The target was the Rho-binding antiterminator: MKRLKVIIKDQFDKELIALAKVRPMNDHVLELHKSVEHIEIDDEIILPNMDLLYENPKDGKIYKLVGPFSEE

The starting antibody Fv, with heavy (HC) and light (LC) chains each numbered sequentially, was: VH: QVQLVQSGAEVKKPGSSVKVSCKASGGNFRKDIMHWVRQAPGQGLEWMGEITVAIGKTDYNQRFKGRVTITADESTSTAYMELSSLRSEDTAVYYCARSKLFTVSEYLDIWGQGTLVTVSS VL: DIVMTQTPLSLSVTPGQPASISCRSSQSLLDFNGINLLHWYLQKPGQSPQLLIYEASKRFSGVPDRFSGSGSGTDFTLKISRVEAEDVGVYYCMQSFDDPDTFGQGTKLEIK

Predicted complex (target, then binder):
Amino acid sequence: MKRLKVIIKDQFDKELIALAKVRPMNDHVLELHKSVEHIEIDDEIILPNMDLLYENPKDGKIYKLVGPFSEE
Amino acid sequence: QVQLVQSGAEVKKPGSSVKVSCKASGGNFRKDIMHWVRQAPGQGLEWMGEITVAIGKTDYNQRFKGRVTITADESTSTAYMELSSLRSEDTAVYYCARSKLFTVSEYLDIWGQGTLVTVSS
Amino acid sequence: DIVMTQTPLSLSVTPGQPASISCRSSQSLLDFNGINLLHWYLQKPGQSPQLLIYEASKRFSGVPDRFSGSGSGTDFTLKISRVEAEDVGVYYCMQSFDDPDTFGQGTKLEIK
């Protein structure tokens, strides 16, 4: 699976929905946070740093991947 | 409104390289993922690879990795596909097509007109 | 690679009659969000492919409502309720679930 909606959260625990580009490896569910190449949110493409944190240059927020988004 | 216009047909000798261009107009090129798909005469469609224009990230079909190079030039809104070490089996029509960034699925909503590349000795 | 298998490979239809094309994938195309990453294209004679249906069942802009898509997981169907002369060409399904993107072999639609 190469693209999906994900839940991210900032350093204040505020959750948002973003799109994730995922590596073409088969370990989709269990190790998603290791498989994300970048996230796409608010017309920005954000790559993870070495600690798997995503820093948005527009608002200075730092995001962490929570997991796949599902509508409930 | 969005159009993809490709370079003209080419005749090449085995062992040479070809570089096909695909110029986008009428849209926002940075929000495109540009794909290359080929079709040998009388055959089906074969995906070759893509480039995420905004970051220059390429993803290749492993069948072509090592022979295919996909690039993009934002200043001219043009994507390129270069195929090296050409063989007669590479005779095909080469299409560029795009999918949109910020969309979950990579459906190809705009296609170029195709470029015939003939490889013969 | 995900193998996409279309049936039939050719189809001859009287104008005004329905047509149905099947596409099967070697693995599920249903993502975590409940979206089937399966798309349908038509390549008319002498033309490049054009998008008809995306995400299994969504008609692309400008596509007539006589075209419909259905299915989920591994089994998908494209239906044309009343075939018209301009529907002639080769129909392809494509998956965008994993790299490389792969297409079915194509189904050639002809008018009797």
């Amino acid at each position: 699976m190469k693209r999906l909606k994900v839940i991210i959260k900032d350093q204040f625990d505020k959750e948002l929905i973003a799109l994730a580009k995922v590596r073409p490896m088969n370990d989709h569910v269990l190790e998603l946070h290791k498989s994300v190449e970048h996230i796409e949110i608010d017309d920005e493409i954000i790559l993870p740093n070495m600690d798997l944190l995503y820093e948005n240059p527009k608002d200075g927020k730092i995001y962490k991947l929570v997991g796949p988004f599902s509508e409930e | 409104q969005v159009q993809l216009v490709q370079s003209g047909a080419e005749v090449k000798k085995p062992g040479s390289s070809v570089k096909v261009s695909c110029k986008a107009s009428g849209g926002n090129f940075r929000k495109d993922i540009m794909h290359w798909v080929r079709q040998a005469p009388g055959q089906g469609l074969e995906w070759m690879g893509e480039i995420t224009v905004a970051i220059g990230k390429t993803d290749y079909n492993q069948r072509f990795k090592g022979r295919v190079t996909i690039t993009a030039d934002e200043s001219t809104s043009t994507a390129y596909m270069e195929l090296s070490s050409l063989r007669s089996e590479d005779t095909a029509v080469y299409y560029c097509a795009r999918s949109k960034l910020f969309t979950v699925s990579e459906y190809l909503d705009i296609w170029g007109q195709g470029t015939l590349v003939t490889v013969s000795s | 690679d995900i193998v996409m298998t279309q049936t039939p490979l050719s189809l001859s239809v009287t104008p005004g009659q329905p047509a149905s094309i099947s596409c099967r994938s070697s693995q599920s195309l249903l993502d975590f969000n409940g979206i089937n990453l399966l798309h349908w294209y038509l390549q008319k004679p002498g033309q490049s492919p054009q998008l008809l249906i995306y995400e299994a069942s969504k008609r692309f802009s400008g596509v007539p409502d006589r075209f419909s898509g259905s299915g989920s997981g591994t089994d998908f169907t494209l239906k044309i309720s009343r075939v018209e002369a301009e529907d002639v060409g080769v129909y392809y399904c494509m998956q965008s679930f994993d790299d490389p993107d792969t297409f079915g072999q194509g189904t050639k639609l002809e008018i009797k």

All structures and binding outcomes were predicted by computation, and none was measured.

The first mutant carried LC F32I, at a CDR-L1 phenylalanine that lay against target Met1, Leu4 and Pro68. Were it adopted, the target was expected to be held about equally tightly. Isoleucine reached the same residues, suggesting that this hydrophobic patch did not require an aromatic ring. The starting design remained the incumbent.

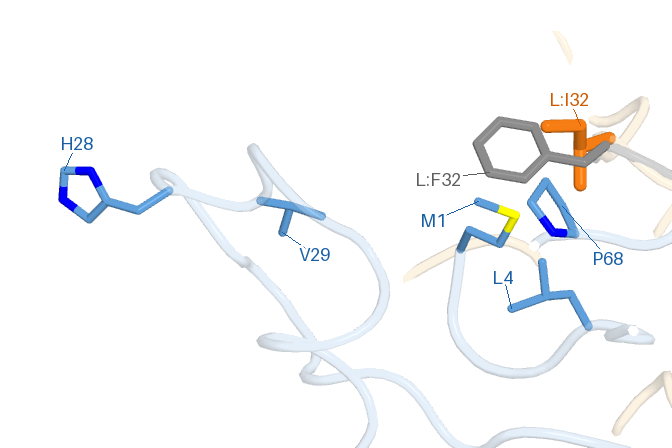
LC F32I near target Met1, Leu4 and Pro68, with the old side chain gray, the new one orange and target residues blue. Here and below, any dashes link polar atoms that lie close in one sampled model; the text counts only contacts that most of the models share.

LC N33F replaced the adjacent asparagine, which touched target Lys5 and hydrogen-bonded to the backbone of Lys5 and Phe69. With it introduced, predicted affinity fell sharply. No reliable binding mode emerged, plausibly because a phenyl ring is bulkier than an amide and cannot supply its hydrogen bonds.

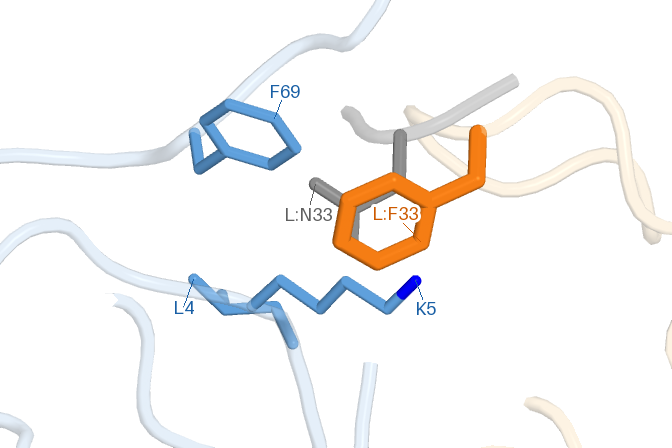
LC N33F beside target Leu4, Lys5 and Phe69.

HC E106Y + LC D31Y altered a CDR-H3 glutamate that contacted target Arg3 and formed a salt bridge with Lys2, and a CDR-L1 aspartate resting on target Met1. The change was predicted to hurt binding severely, and the complex could not be modelled with confidence. Removing two acids near the target's basic N-terminus may have been responsible, although their effects were not separated.

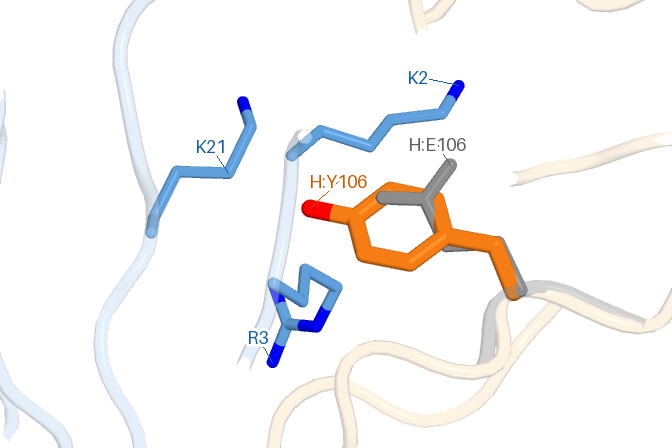
HC E106Y laid onto the incumbent's pose, with target Lys2, Arg3 and Lys21.

HC V104Y+E106R changed the same glutamate together with a CDR-H3 valine that touched target Leu19. Computed binding was much weaker, with no dependable pose. Arginine would probably be repelled by target Lys2 and Arg3, and tyrosine may have crowded the space that valine occupied.

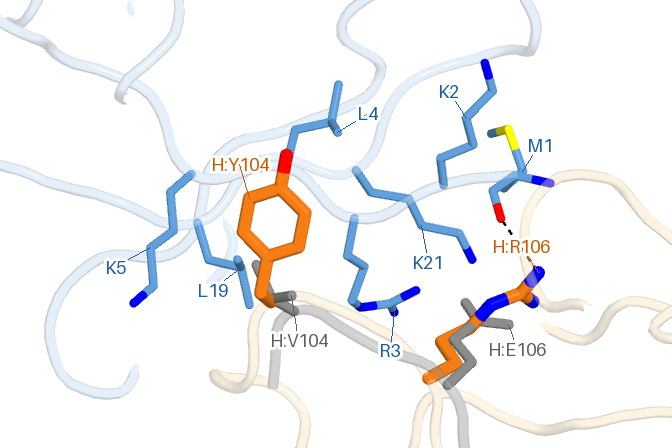
HC V104Y+E106R among target Lys2, Arg3, Lys5 and Leu19.

LC D99Y exchanged a CDR-L3 aspartate that lay against target Lys2 and paired with its charge. The mutation raised predicted affinity, and the mutant became the incumbent. Tyrosine packed against target Lys2 and Lys21 and hydrogen-bonded to the latter. A ring lying along the lysines' aliphatic stems, with a polar tip, apparently outweighed the loss of the salt bridges from both LC Asp99 and HC Glu50 to target Lys2.

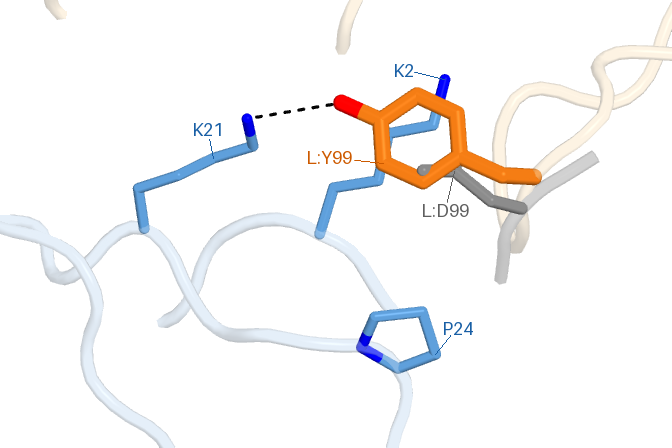
LC D99Y with target Lys2, Lys21 and Pro24.

HC F102R + LC F97W replaced two phenylalanines. The first, in CDR-H3, covered target Glu40, Asp43 and Glu44, and the second, in CDR-L3, covered target Met1; each also made a hydrogen bond through its backbone. If both were adopted, the target was expected to be held far more weakly. No trustworthy pose was obtained, so the acidic surroundings were not enough to make arginine useful, at least alongside the larger tryptophan.

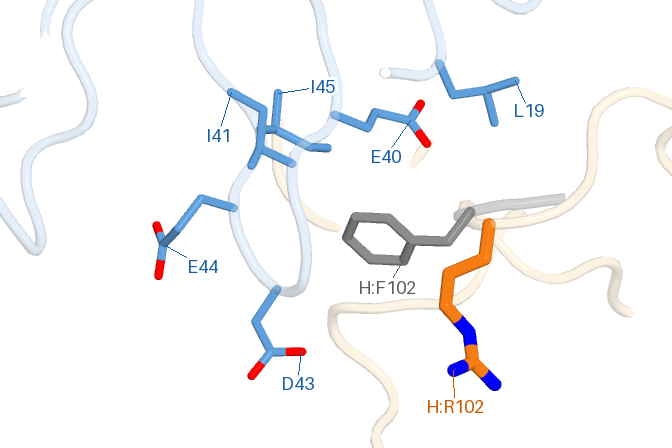
HC F102R near target Glu40, Asp43, Glu44 and Ile45.

HC V104I + LC F32L modified a valine that now only grazed target Arg3, Lys5 and Leu19, and a phenylalanine now packed against target Met1 alone. With the pair introduced, modelled affinity rose markedly, and both mutations were carried forward. HC Ile104 settled against target Lys5 and Leu19, while LC Leu32 engaged target Met1 and Leu4. Closer hydrophobic fit was the likely cause, though neither mutation could be credited individually.

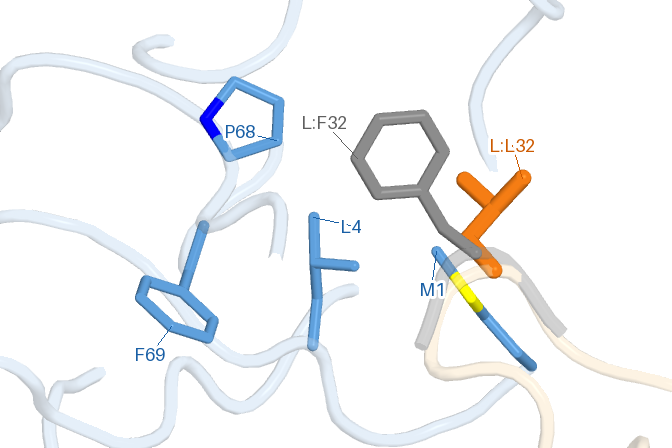
LC F32L with target Met1, Leu4, Pro68 and Phe69.

HC E106D + LC D98V shortened the glutamate, now salt-bridged to target Lys2 and Arg3, and replaced a CDR-L3 aspartate hydrogen-bonded to the backbone of target Met1. The change greatly impaired predicted binding. HC Asp106 kept only the bridge to Arg3, and LC Val98 made little contact and no hydrogen bond. Either loss could have loosened the hold on the target's N-terminus.

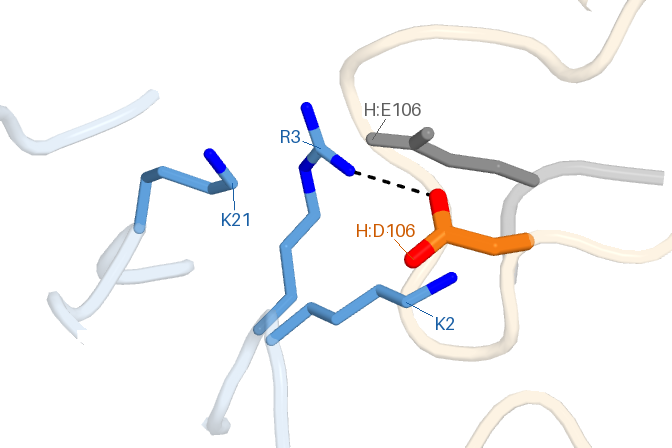
HC E106D beside target Lys2, Arg3 and Lys21.

HC E106F altered only the glutamate bridging target Lys2 and Arg3. Binding afterwards was computed to be far weaker, and no credible complex formed. This single mutation pointed to position 106 itself, where a bulky, uncharged ring presumably could not satisfy two basic neighbours.

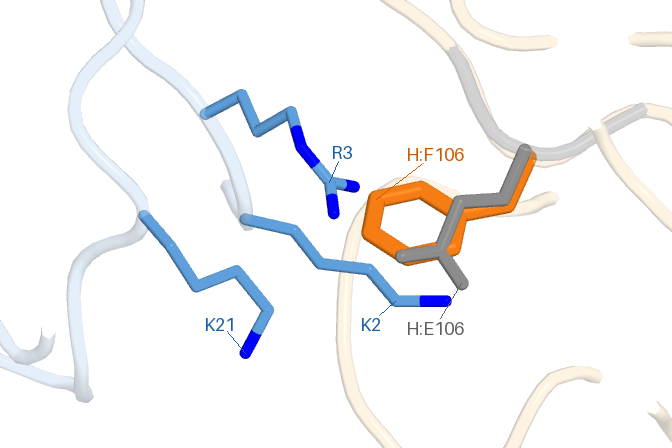
HC E106F superimposed on the incumbent's pose, with target Lys2, Arg3 and Lys21.

HC F102Y+T103E added a hydroxyl to the ring covering target Glu40, Asp43 and Glu44, and replaced a threonine that brushed target Arg3, Leu19 and Glu40. Together they lowered predicted affinity substantially. Tyrosine gained a hydrogen bond to the backbone of target Asp43 but lost its packing against Glu44, and the new glutamate scarcely engaged the target. An unpaired charge near an acidic patch, or the shifted ring contacts, may have carried the cost.

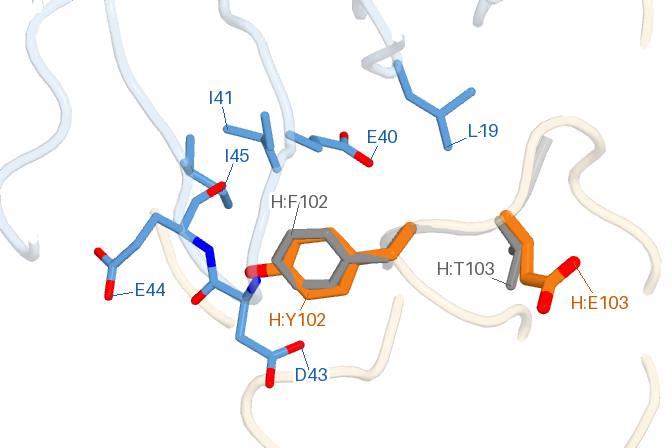
HC F102Y+T103E with target Leu19, Glu40, Asp43 and Glu44.

LC L32I substituted an isomer for the leucine contacting target Met1 and Leu4. Were it adopted, a weaker hold on the target was predicted. Isoleucine retained Met1 but not Leu4, which HC Ile104 now touched instead of target Lys5. Branching closer to the backbone seemed to fit this patch less well.

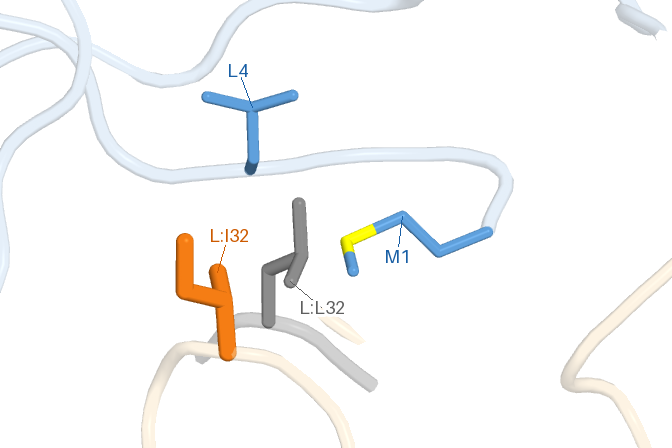
LC L32I against target Met1 and Leu4.

HC E106N + LC L32P changed both the glutamate paired with target Lys2 and Arg3 and the leucine on target Met1 and Leu4. With these introduced, computed affinity fell. Asparagine offered a hydrogen bond to Arg3 in place of the salt bridges. Proline preserved the leucine's contacts, but neighbouring LC Asn33 lost its hydrogen bonds to the target backbone, so both lost charge and altered loop geometry were plausible causes.

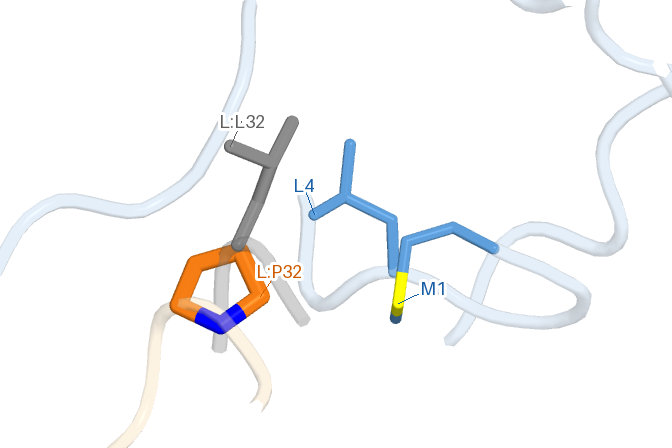
LC L32P next to target Met1 and Leu4.

HC L101D + LC F97I replaced a CDR-H3 leucine lying on target Glu40 and Ile45, and the phenylalanine on target Met1. The change was predicted to damage binding heavily and left the pose unresolved. Aspartate would probably be unwelcome between an acid and a hydrophobic side chain, although removal of the LC ring might also have contributed.

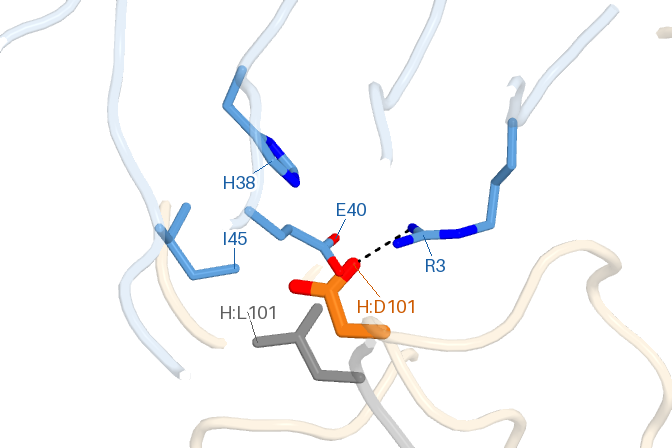
HC L101D near target Arg3, His38, Glu40 and Ile45.

LC N33F was tested again in the current incumbent, where the asparagine touched target Leu4 and Lys5 and hydrogen-bonded to the backbone of Arg3 and Lys5. Predicted binding was again much weaker, without a reliable pose. The same result in two backgrounds supported a need for a small polar group against the target's main chain.

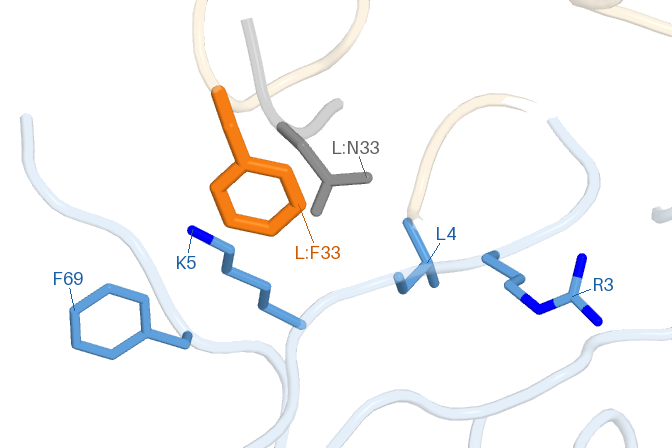
LC N33F with target Arg3, Leu4, Lys5 and Phe69.

HC T103I exchanged the threonine in marginal contact with target Arg3, Leu19 and Glu40. It raised modelled affinity, and this mutant became the incumbent. Isoleucine touched the same residues just as lightly, so the contacts did not explain the gain.

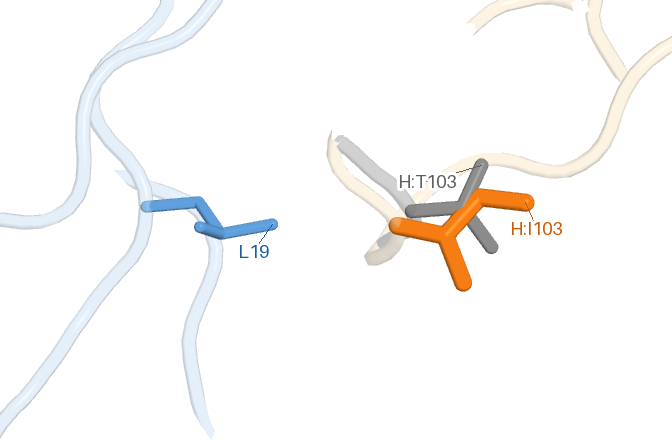
HC T103I beside target Leu19.

HC I33R + LC D31L altered a CDR-H1 isoleucine that skimmed target Arg3 and the aspartate resting on target Met1. If the pair were adopted, the target was expected to be held much more loosely. No convincing complex resulted. Repulsion between the arginines was one possible reason, and loss of an acid near the target's N-terminus was another.

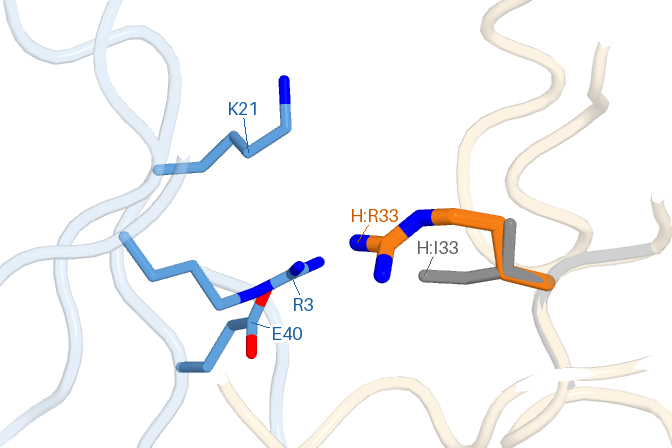
HC I33R placed on the incumbent's pose, with target Arg3, Lys21 and Glu40.

LC L32I+Y99D replaced the leucine on target Met1 and Leu4, and the tyrosine that lay along target Lys2 and hydrogen-bonded to Lys21. Binding was computed to be far weaker. Aspartate recovered its salt bridge to Lys2 but made no bond to Lys21, and isoleucine kept only glancing contacts. This agreed with the single mutants, which had favored leucine and tyrosine at these positions.

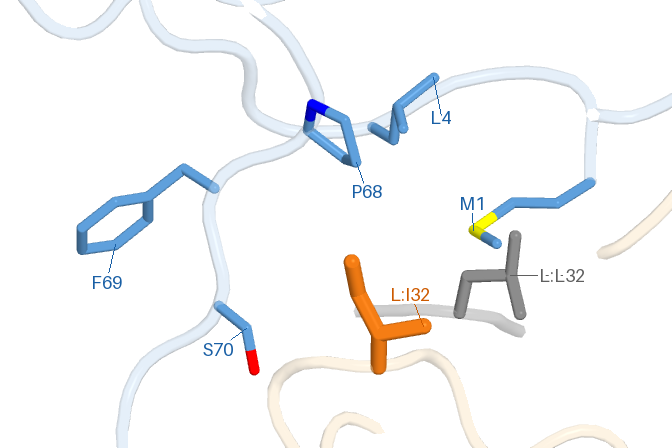
LC L32I among target Met1, Leu4, Pro68, Phe69 and Ser70.

HC K57S shortened a CDR-H2 lysine that packed and formed a salt bridge with target Glu37, while sitting near the like charge of target Lys21. The mutation lowered predicted affinity sharply. Serine managed only a hydrogen bond to Glu37, and HC Ile55 lost contact with target Ile45. The original ion pair apparently mattered more than the relieved repulsion or the new salt bridges from HC Glu50 to target Lys2 and Lys21.

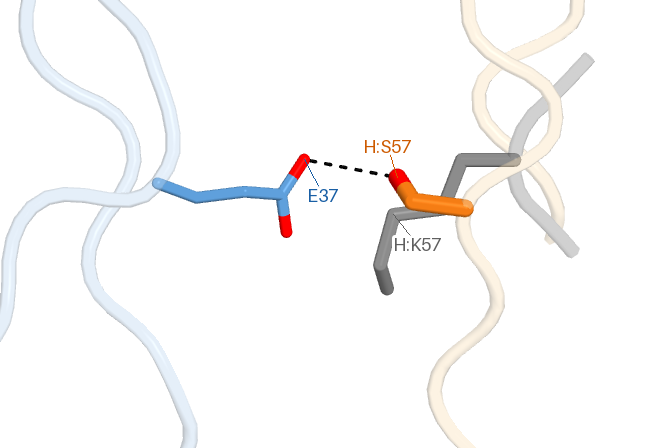
HC K57S with target Glu37.

The best design overall carried HC T103I+V104I and LC F32L+D99Y, and was predicted to bind far more strongly than the start, through a confidently modelled interface. Its sequence was: VH: QVQLVQSGAEVKKPGSSVKVSCKASGGNFRKDIMHWVRQAPGQGLEWMGEITVAIGKTDYNQRFKGRVTITADESTSTAYMELSSLRSEDTAVYYCARSKLFIISEYLDIWGQGTLVTVSS VL: DIVMTQTPLSLSVTPGQPASISCRSSQSLLDLNGINLLHWYLQKPGQSPQLLIYEASKRFSGVPDRFSGSGSGTDFTLKISRVEAEDVGVYYCMQSFDYPDTFGQGTKLEIK

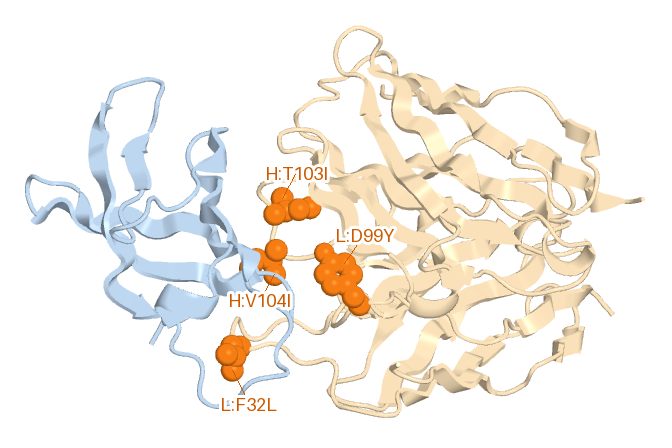
The final complex, with the target pale blue, the binder pale orange and the side chains that differ from the start as orange spheres.

Overall, the predictions favored a binder that enclosed the target's basic N-terminal segment. This called for glutamate at HC 106, long enough to pair with both target Lys2 and Arg3, and a small hydrogen-bonding side chain, asparagine, at LC 33. LC Asp101 also paired with target Lys2, while LC Asp31, Phe97 and Asp98 surrounded target Met1, although none of these was mutated alone. Charge pairing was not always preferred, since tyrosine outperformed aspartate at LC 99.

Elsewhere, the predictions favored medium-sized aliphatic residues: leucine at LC 32 against target Met1 and Leu4, and isoleucine near target Leu19 at HC 103 and, on the evidence of a double mutant, HC 104. On the target's acidic side, the best design retained HC Leu101 and Phe102 over Glu40 and Ile45, flanked by HC Lys57 and Lys31 paired with target Glu37 and Asp43, respectively. The predictions argued against aromatic rings at LC 33 or HC 106 and against trading HC Lys57 for a short neutral residue. Less directly, because only double mutants tested them, they also disfavored new charges at HC 33 and HC 101 to 103.